# Side-chain changes in a nanobody directed at an IrrE N-terminal-like domain

The target was the IrrE N-terminal-like domain-containing protein from Bacillota.

Target sequence: MHLNKYWILEEIEKLFVEFGSDAINPYKIIKYSDIDLIETNLGNKTLGQTIHNRRCYVILINQNLSYSMKRFVLWHEIAHVRLHKGISTAAFRANNLNRMIYGIEAEANTFAIEMLTRTIDKQNLSYMSQFQIIEYLGLPHTLEHFVLQH

Starting nanobody, numbered sequentially along the chain: QVQLVESGGGLVQAGGSLRLSCAASGFTLSNYITAWFRRAPGKEREFVAYIYDKAGATEYTDSVKGRFTISRDHAKNTVSLQMNSLRPEDTAVYYCAKLGLGSGIGRTYWGQGTRVTVSA

Predicted structure:
């Protein structure tokens, strides 16, 4: 299945229309979207997970994540709520960080990297390669192929 | 009022089995994510297993996969953790938890815990 960048970008634009500049803050999106956020010790291998039960969405985030990784994983899990409505997804594991090149996990990574990229000043962004963007965001280089072209 | 009461802890030899039970009151278990966490001496509480919604999907921490089984009984409004092939590193206080409330800020409700000691 081919990744549909247009659909992901359209959903991101809806967030900015709906929430304005608050859209770049994942905690505000979680609060405004009636999502339960639980930060807890998920061990050494699990980054996060999105769970849908009949009453709510719950996002689990590993409390052990670095600042940069936590922001990325938060957006990755929010992407499941926005793009993959009504389903619970498998746990997001560290050894699968770049393994998924298609499907809902690749869509979630693409969504997350684009949301984070939008925190970068547009003048600076215009001079940055995909590698430089990932390095600036403080993320593993293996995520660079999720950076959308500008 | 939401209440969670764990039982079934005790002392067991390595390789043995225990079944923990959690009785819930003040809410219907099947409408929420319910989980088992554990706290070993000197460590932070860690996730063990959870079960959610009518589909009955489960997740386990890697160290217990294949040895522990979470299940629930809708009629008794209980969630259970069957622990087989126990190891000394499974020694901990085990807590039943209700995750997620819907409608915004999540709050985890904890039971008081039941102690499991696995001797070599």
């Amino acid at each position: 299945m081919h990744l549909n960048k247009y659909w992901i970008l359209e959903e991101i634009e809806k967030l900015f229309v709906e929430f304005g500049s608050d859209a770049i803050n994942p905690y505000k999106i979680i609060k405004y979207s009636d999502i339960d956020l639980i930060e807890t010790n998920l061990g050494n291998k699990t980054l996060g997970q999105t769970i849908h039960n009949r009453r709510c969405y719950v996002i689990l985030i590993n409390q052990n994540l670095s600042y940069s990784m936590k922001r990325f994983v938060l957006w990755h899990e929010i992407a499941h709520v926005r793009l993959h409505k009504g389903i619970s997804t498998a746990a997001f594991r560290a050894n699968n960080l770049n393994r998924m090149i298609y499907g809902i996990e690749a869509e979630a990574n693409t969504f997350a990297i684009e949301m984070l990229t939008r925190t970068i000043d547009k003048q600076n962004l215009s001079y940055m390669s995909q590698f430089q963007i990932i390095e600036y965001l403080g993320l593993p280089h293996t995520l660079e192929h999720f950076v959308l072209q500008h | 009022q939401v209440q969670l009461v764990e039982s079934g802890g005790g002392l067991v030899q390595a390789g043995g089995s225990l079944r923990l039970s959690c009785a819930a009151s003040g809410f219907t278990l099947s409408n929420y994510i319910t989980a088992w966490f554990r706290r070993a001496p000197g460590k932070e509480r860690e996730f063990v297993a959870y079960i959610y919604d009518k589909a009955g999907a489960t997740e386990y921490t890697d160290s217990v996969k294949g040895r522990f089984t979470i299940s629930r009984d809708h009629a008794k409004n209980t969630v259970s953790l069957q622990m087989n092939s126990l190891r000394p590193e499974d020694t901990a206080v085990y807590y039943c938890a209700k995750l997620g409330l819907g409608s915004g800020i999540g709050r985890t409700y904890w039971g008081q815990g039941t102690r499991v000691t696995v001797s070599a």

All structures and changes in binding described here were predicted computationally, and none was measured in the laboratory.

1. The first candidate carried Y52V/K54L in CDR2. Y52 had rested against target I51 and S88, while K54 had no stable contact. Predicted affinity was higher, and this became the parent sequence. V52 met target N53 and L54 stayed free. Elsewhere, binder I33 reached target H52, and binder R45 and T108 gained hydrogen bonds to target N41 and D36, respectively. Removing the bulky ring may have let the nanobody settle more closely, although neither change was tested alone.

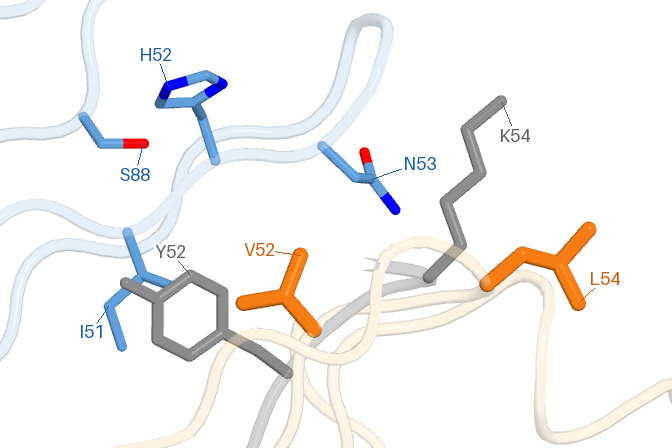
Y52V/K54L, with old side chains in gray, new ones in orange, and target I51, H52, N53 and S88 in blue. In every panel, a dashed line is a polar contact in that particular model; a bond that most other predictions lack is treated as absent in the text.

2. V52W/D53S altered the valine beside target N53 and an aspartate that grazed target R54. The pair was predicted to be severely damaging and was discarded. The nanobody could no longer be placed reliably, possibly because tryptophan was too large for position 52.

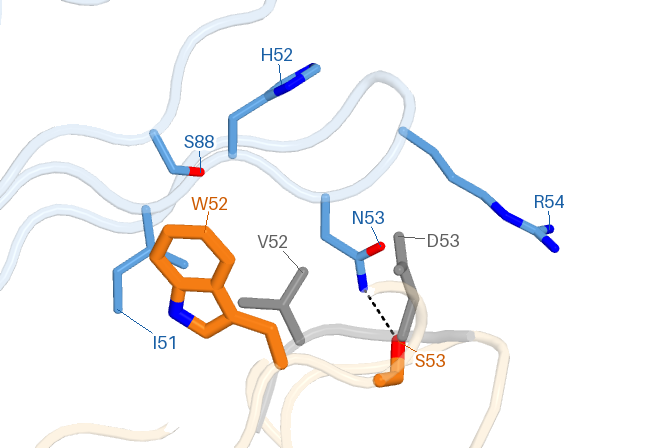
V52W/D53S, with target I51, H52, N53, R54 and S88.

3. In CDR3, L101G/T108H replaced a leucine lying against target D36 and a threonine hydrogen-bonded to it. This combination was predicted to be advantageous and was carried forward. H108 kept the hydrogen bond and also pressed against target D36 and I38, whereas G101 only brushed target C56. The imidazole ring probably helped by combining polar bonding with a broader surface, though the glycine may have contributed.

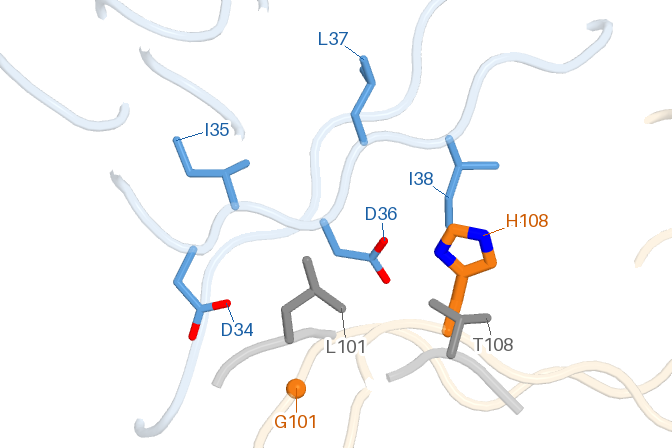
L101G/T108H, with target residues D34 to I38.

4. L54E changed a CDR2 residue that had no persistent partner. Predicted affinity was higher, so E54 entered the parent sequence. It too made no steady contact, although binder E44 gained a hydrogen bond to target N41. Local contacts did not explain the gain; longer-range attraction to target R54 is one possibility.

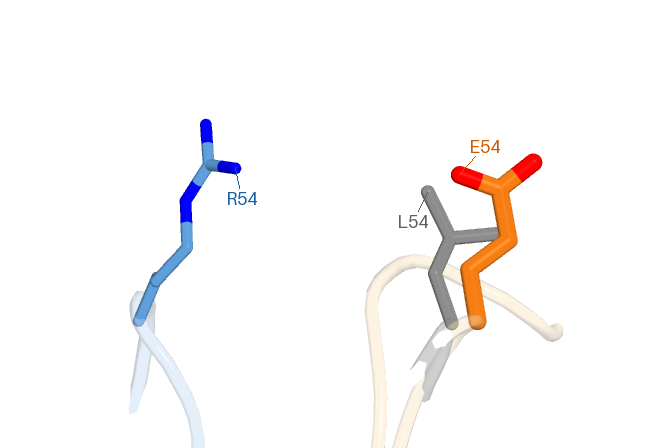
Binder change L54E, with target R54.

5. L99H exchanged the CDR3 leucine that sat against target I38 and V58. Predicted affinity was far lower, and leucine was retained. No dependable binding arrangement emerged, suggesting that these aliphatic target residues needed a nonpolar partner and accommodated a polar ring poorly.

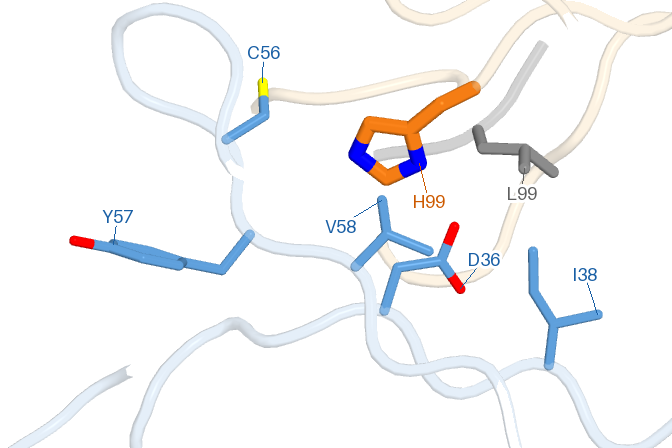
L99H, with target D36, I38, C56, Y57 and V58.

6. The next candidate combined D53E/R107A. D53 had touched target N53, while R107 in CDR3 had hydrogen-bonded to the backbone of target I30, K31 and I35 and lain along K31, I35 and D36. The changes were predicted to be damaging and were dropped. E53 had no stable partner, and A107 scarcely reached target D36. Loss of the arginine's hydrogen bonds was a likely cause, though its effect was not isolated.

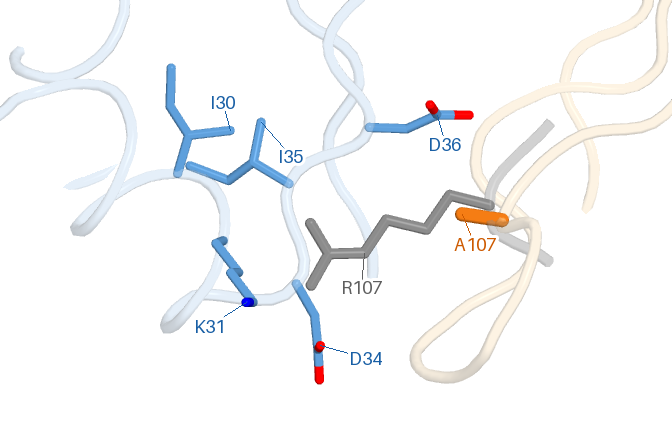
R107A, with target I30, K31, D34, I35 and D36.

7. N31E/D53N involved two neighbours of target N53: N31 in CDR1 had bonded to it through the binder backbone while touching target R55, and D53 had leaned against it. Predicted affinity was lower than for the parent sequence, which was kept. E31 preserved the backbone bond but moved against target R54, and binder N53 made no lasting contact. The backbone bond between binder R45 and target N41 also disappeared, which suggested a wider loosening.

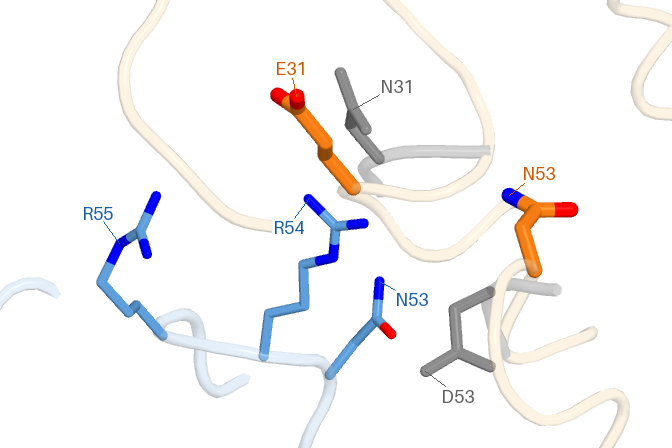
Binder changes N31E/D53N, with target N53, R54 and R55.

8. Both changes in N31L/I33E fell in CDR1, where N31 had contacted target N53 and R55, and I33 had covered target I51, H52 and V58. The candidate had much lower predicted affinity and was set aside. Its position on the target was uncertain. Placing a carboxylate against a largely hydrophobic patch was plausibly costly, although N31L may have shared responsibility.

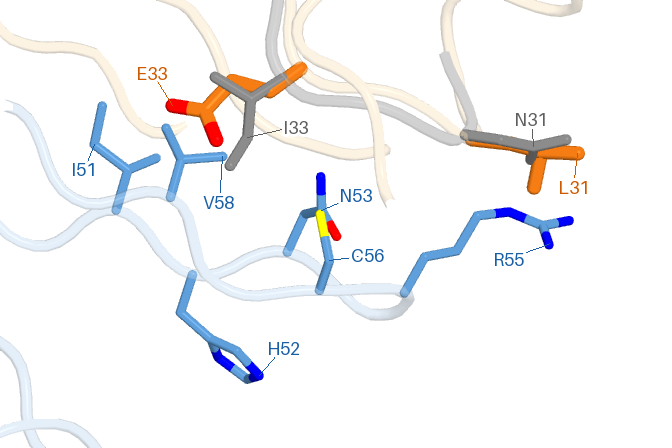
N31L/I33E, with target I51, H52, N53, R55, C56 and V58.

9. A57S/H108T changed a CDR2 alanine without steady contacts and the histidine that engaged target D36 and I38. This was predicted to be damaging, leaving the parent sequence in place. T108 still bonded to target D36 and touched I38, but no longer fitted closely against D36, and binder E44 lost its hold on target N41. Threonine's smaller surface may have accounted for the decline.

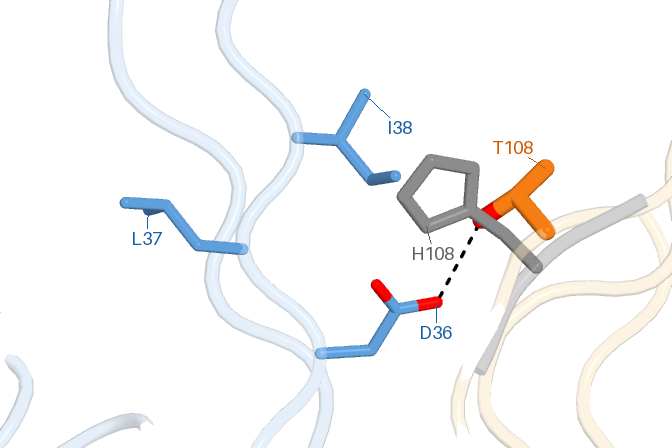
H108T, with target D36, L37 and I38.

10. A55G/H108T paired the same reversion, beside target D36 and I38, with a change at another CDR2 alanine lacking a stable partner. Predicted affinity was again lower, and neither change was kept. T108 retained only the hydrogen bond to target D36. The recurrence pointed to loss of the histidine, although glycine could also have made CDR2 more flexible.

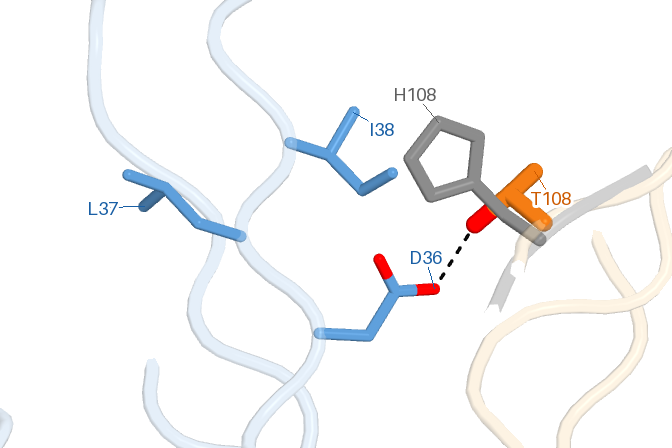
H108T, shown alongside target residues D36 to I38.

11. N31S/H108N replaced the asparagine at target N53 and R55 and the histidine at target D36 and I38. With lower predicted affinity, the candidate was not adopted. S31 reproduced the earlier contacts, while N108 kept the hydrogen bond but lost the packing. New contacts from binder Y32 and Y50 to target R55 and Q49, respectively, did not compensate. A hydrogen bond alone at position 108 thus seemed unable to match the ring.

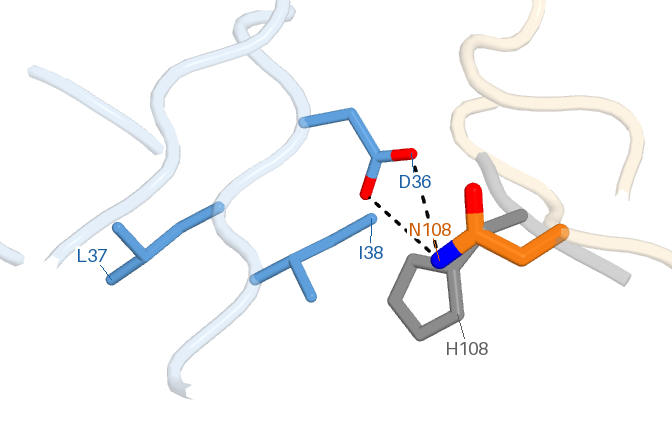
H108N, with target D36, L37 and I38.

12. In CDR2, Y50R/D53N removed a tyrosine resting on target I51 and the aspartate adjoining target N53. The changes were predicted to be strongly damaging and were rejected. The modelled complex was too uncertain to assign contacts. A charged arginine probably suited target I51 poorly, but D53N had also appeared in an earlier unfavorable pair.

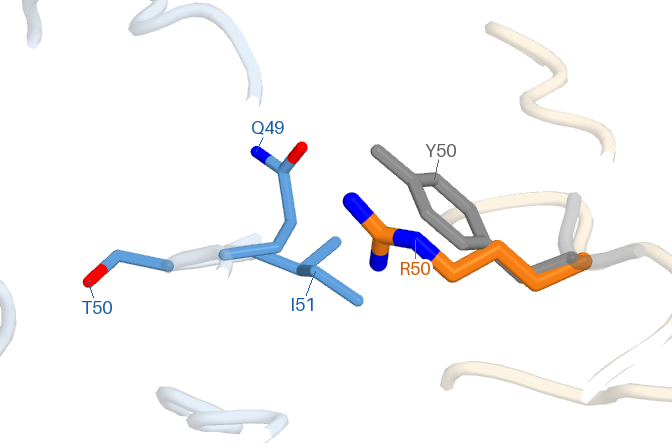
Y50R, with the variant superimposed on the earlier design's pose and target Q49, T50 and I51 shown.

13. V52N put an amide in place of the valine next to target N53. It was predicted to be tolerated, with affinity about unchanged, and the parent sequence kept valine. N52 touched target I51 and hydrogen-bonded to the backbone of target H52, while binder I33 and E44 lost contact with target H52 and N41, respectively. These gains and losses may have cancelled out.

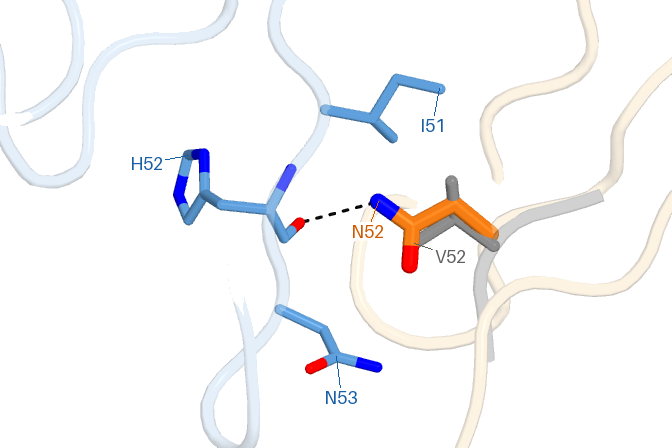
V52N, with target I51, H52 and N53.

14. Y50F/L99Y altered the tyrosine on target I51 and the leucine on target I38 and V58. Predicted affinity was far lower, so the parent sequence stood. The nanobody shifted: F50 met target I38, T40, I51 and L60, while Y99 moved to target I51 and H52, bonding to the latter's backbone. Binder I33 lost both of those partners. The larger ring at position 99 may have forced this rearrangement, though Y50F was not examined separately.

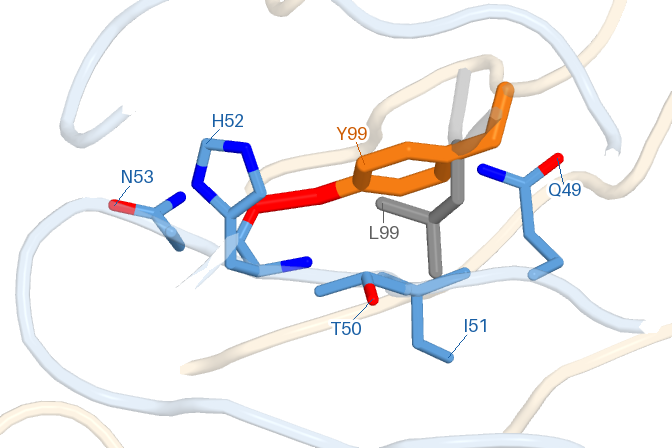
L99Y, with the old binder superimposed on the new pose and target residues Q49 to N53 shown.

15. Y32N/L99M changed a CDR1 tyrosine in marginal contact with target N53, together with the leucine facing target I38 and V58. The pair was predicted to be damaging and was not retained. Both new residues kept the same partners, but binder N31 moved from target R55 to R54, and binder E44 lost its bond to target N41. Contacts at the changed positions gave no explanation; methionine's flexibility or a less supported CDR1 might have mattered.

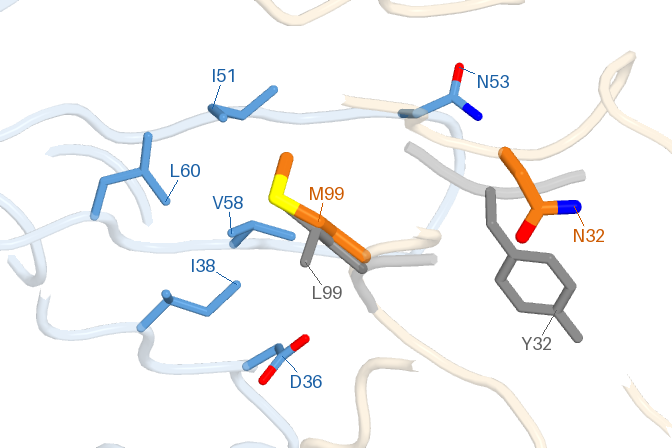
Y32N/L99M, with target D36, I38, I51, N53, V58 and L60.

The best design overall was candidate 4, which differed from the start by Y52V/K54E/L101G/T108H. Its predicted affinity was far higher than that of the starting nanobody, and its interface was modelled with confidence.

Final sequence: QVQLVESGGGLVQAGGSLRLSCAASGFTLSNYITAWFRRAPGKEREFVAYIVDEAGATEYTDSVKGRFTISRDHAKNTVSLQMNSLRPEDTAVYYCAKLGGGSGIGRHYWGQGTRVTVSA

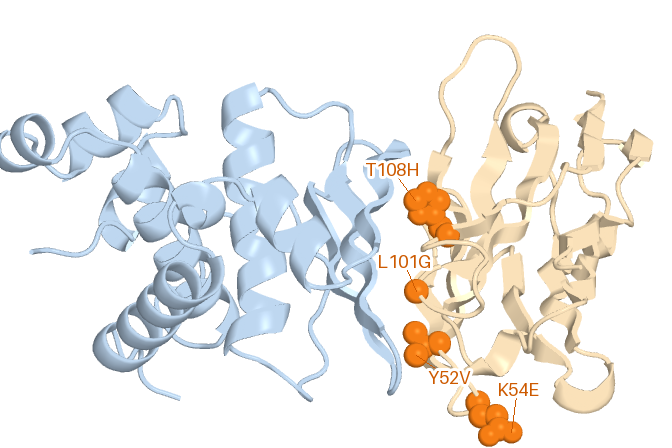
The final complex, with the target in pale blue, the binder in pale orange and the side chains that differ from the start as orange spheres.

Taken together, the predictions favored a hydrophobic centre, with binder I33, Y50 and L99 covering target I38, I51 and V58. Beside it, they favored an arginine at binder position 107 to reach the target backbone, and a histidine at 108 to supply both a hydrogen bond and packing around target D36. A compact valine or asparagine suited binder position 52, and glutamate was preferred to leucine at 54. Support for binder N31, D53 and G101, as for most of these positions, came only from paired changes.

The nanobody framework, which was never varied, completed the interface: F37, E44, R45 and F47 lay along target I38 to L42, and binder D62 formed a salt bridge with target R93. The predictions argued against charge at binder positions 33 and 50, polar or bulky rings at 99, a large aromatic residue at 52, and smaller side chains at 107 and 108.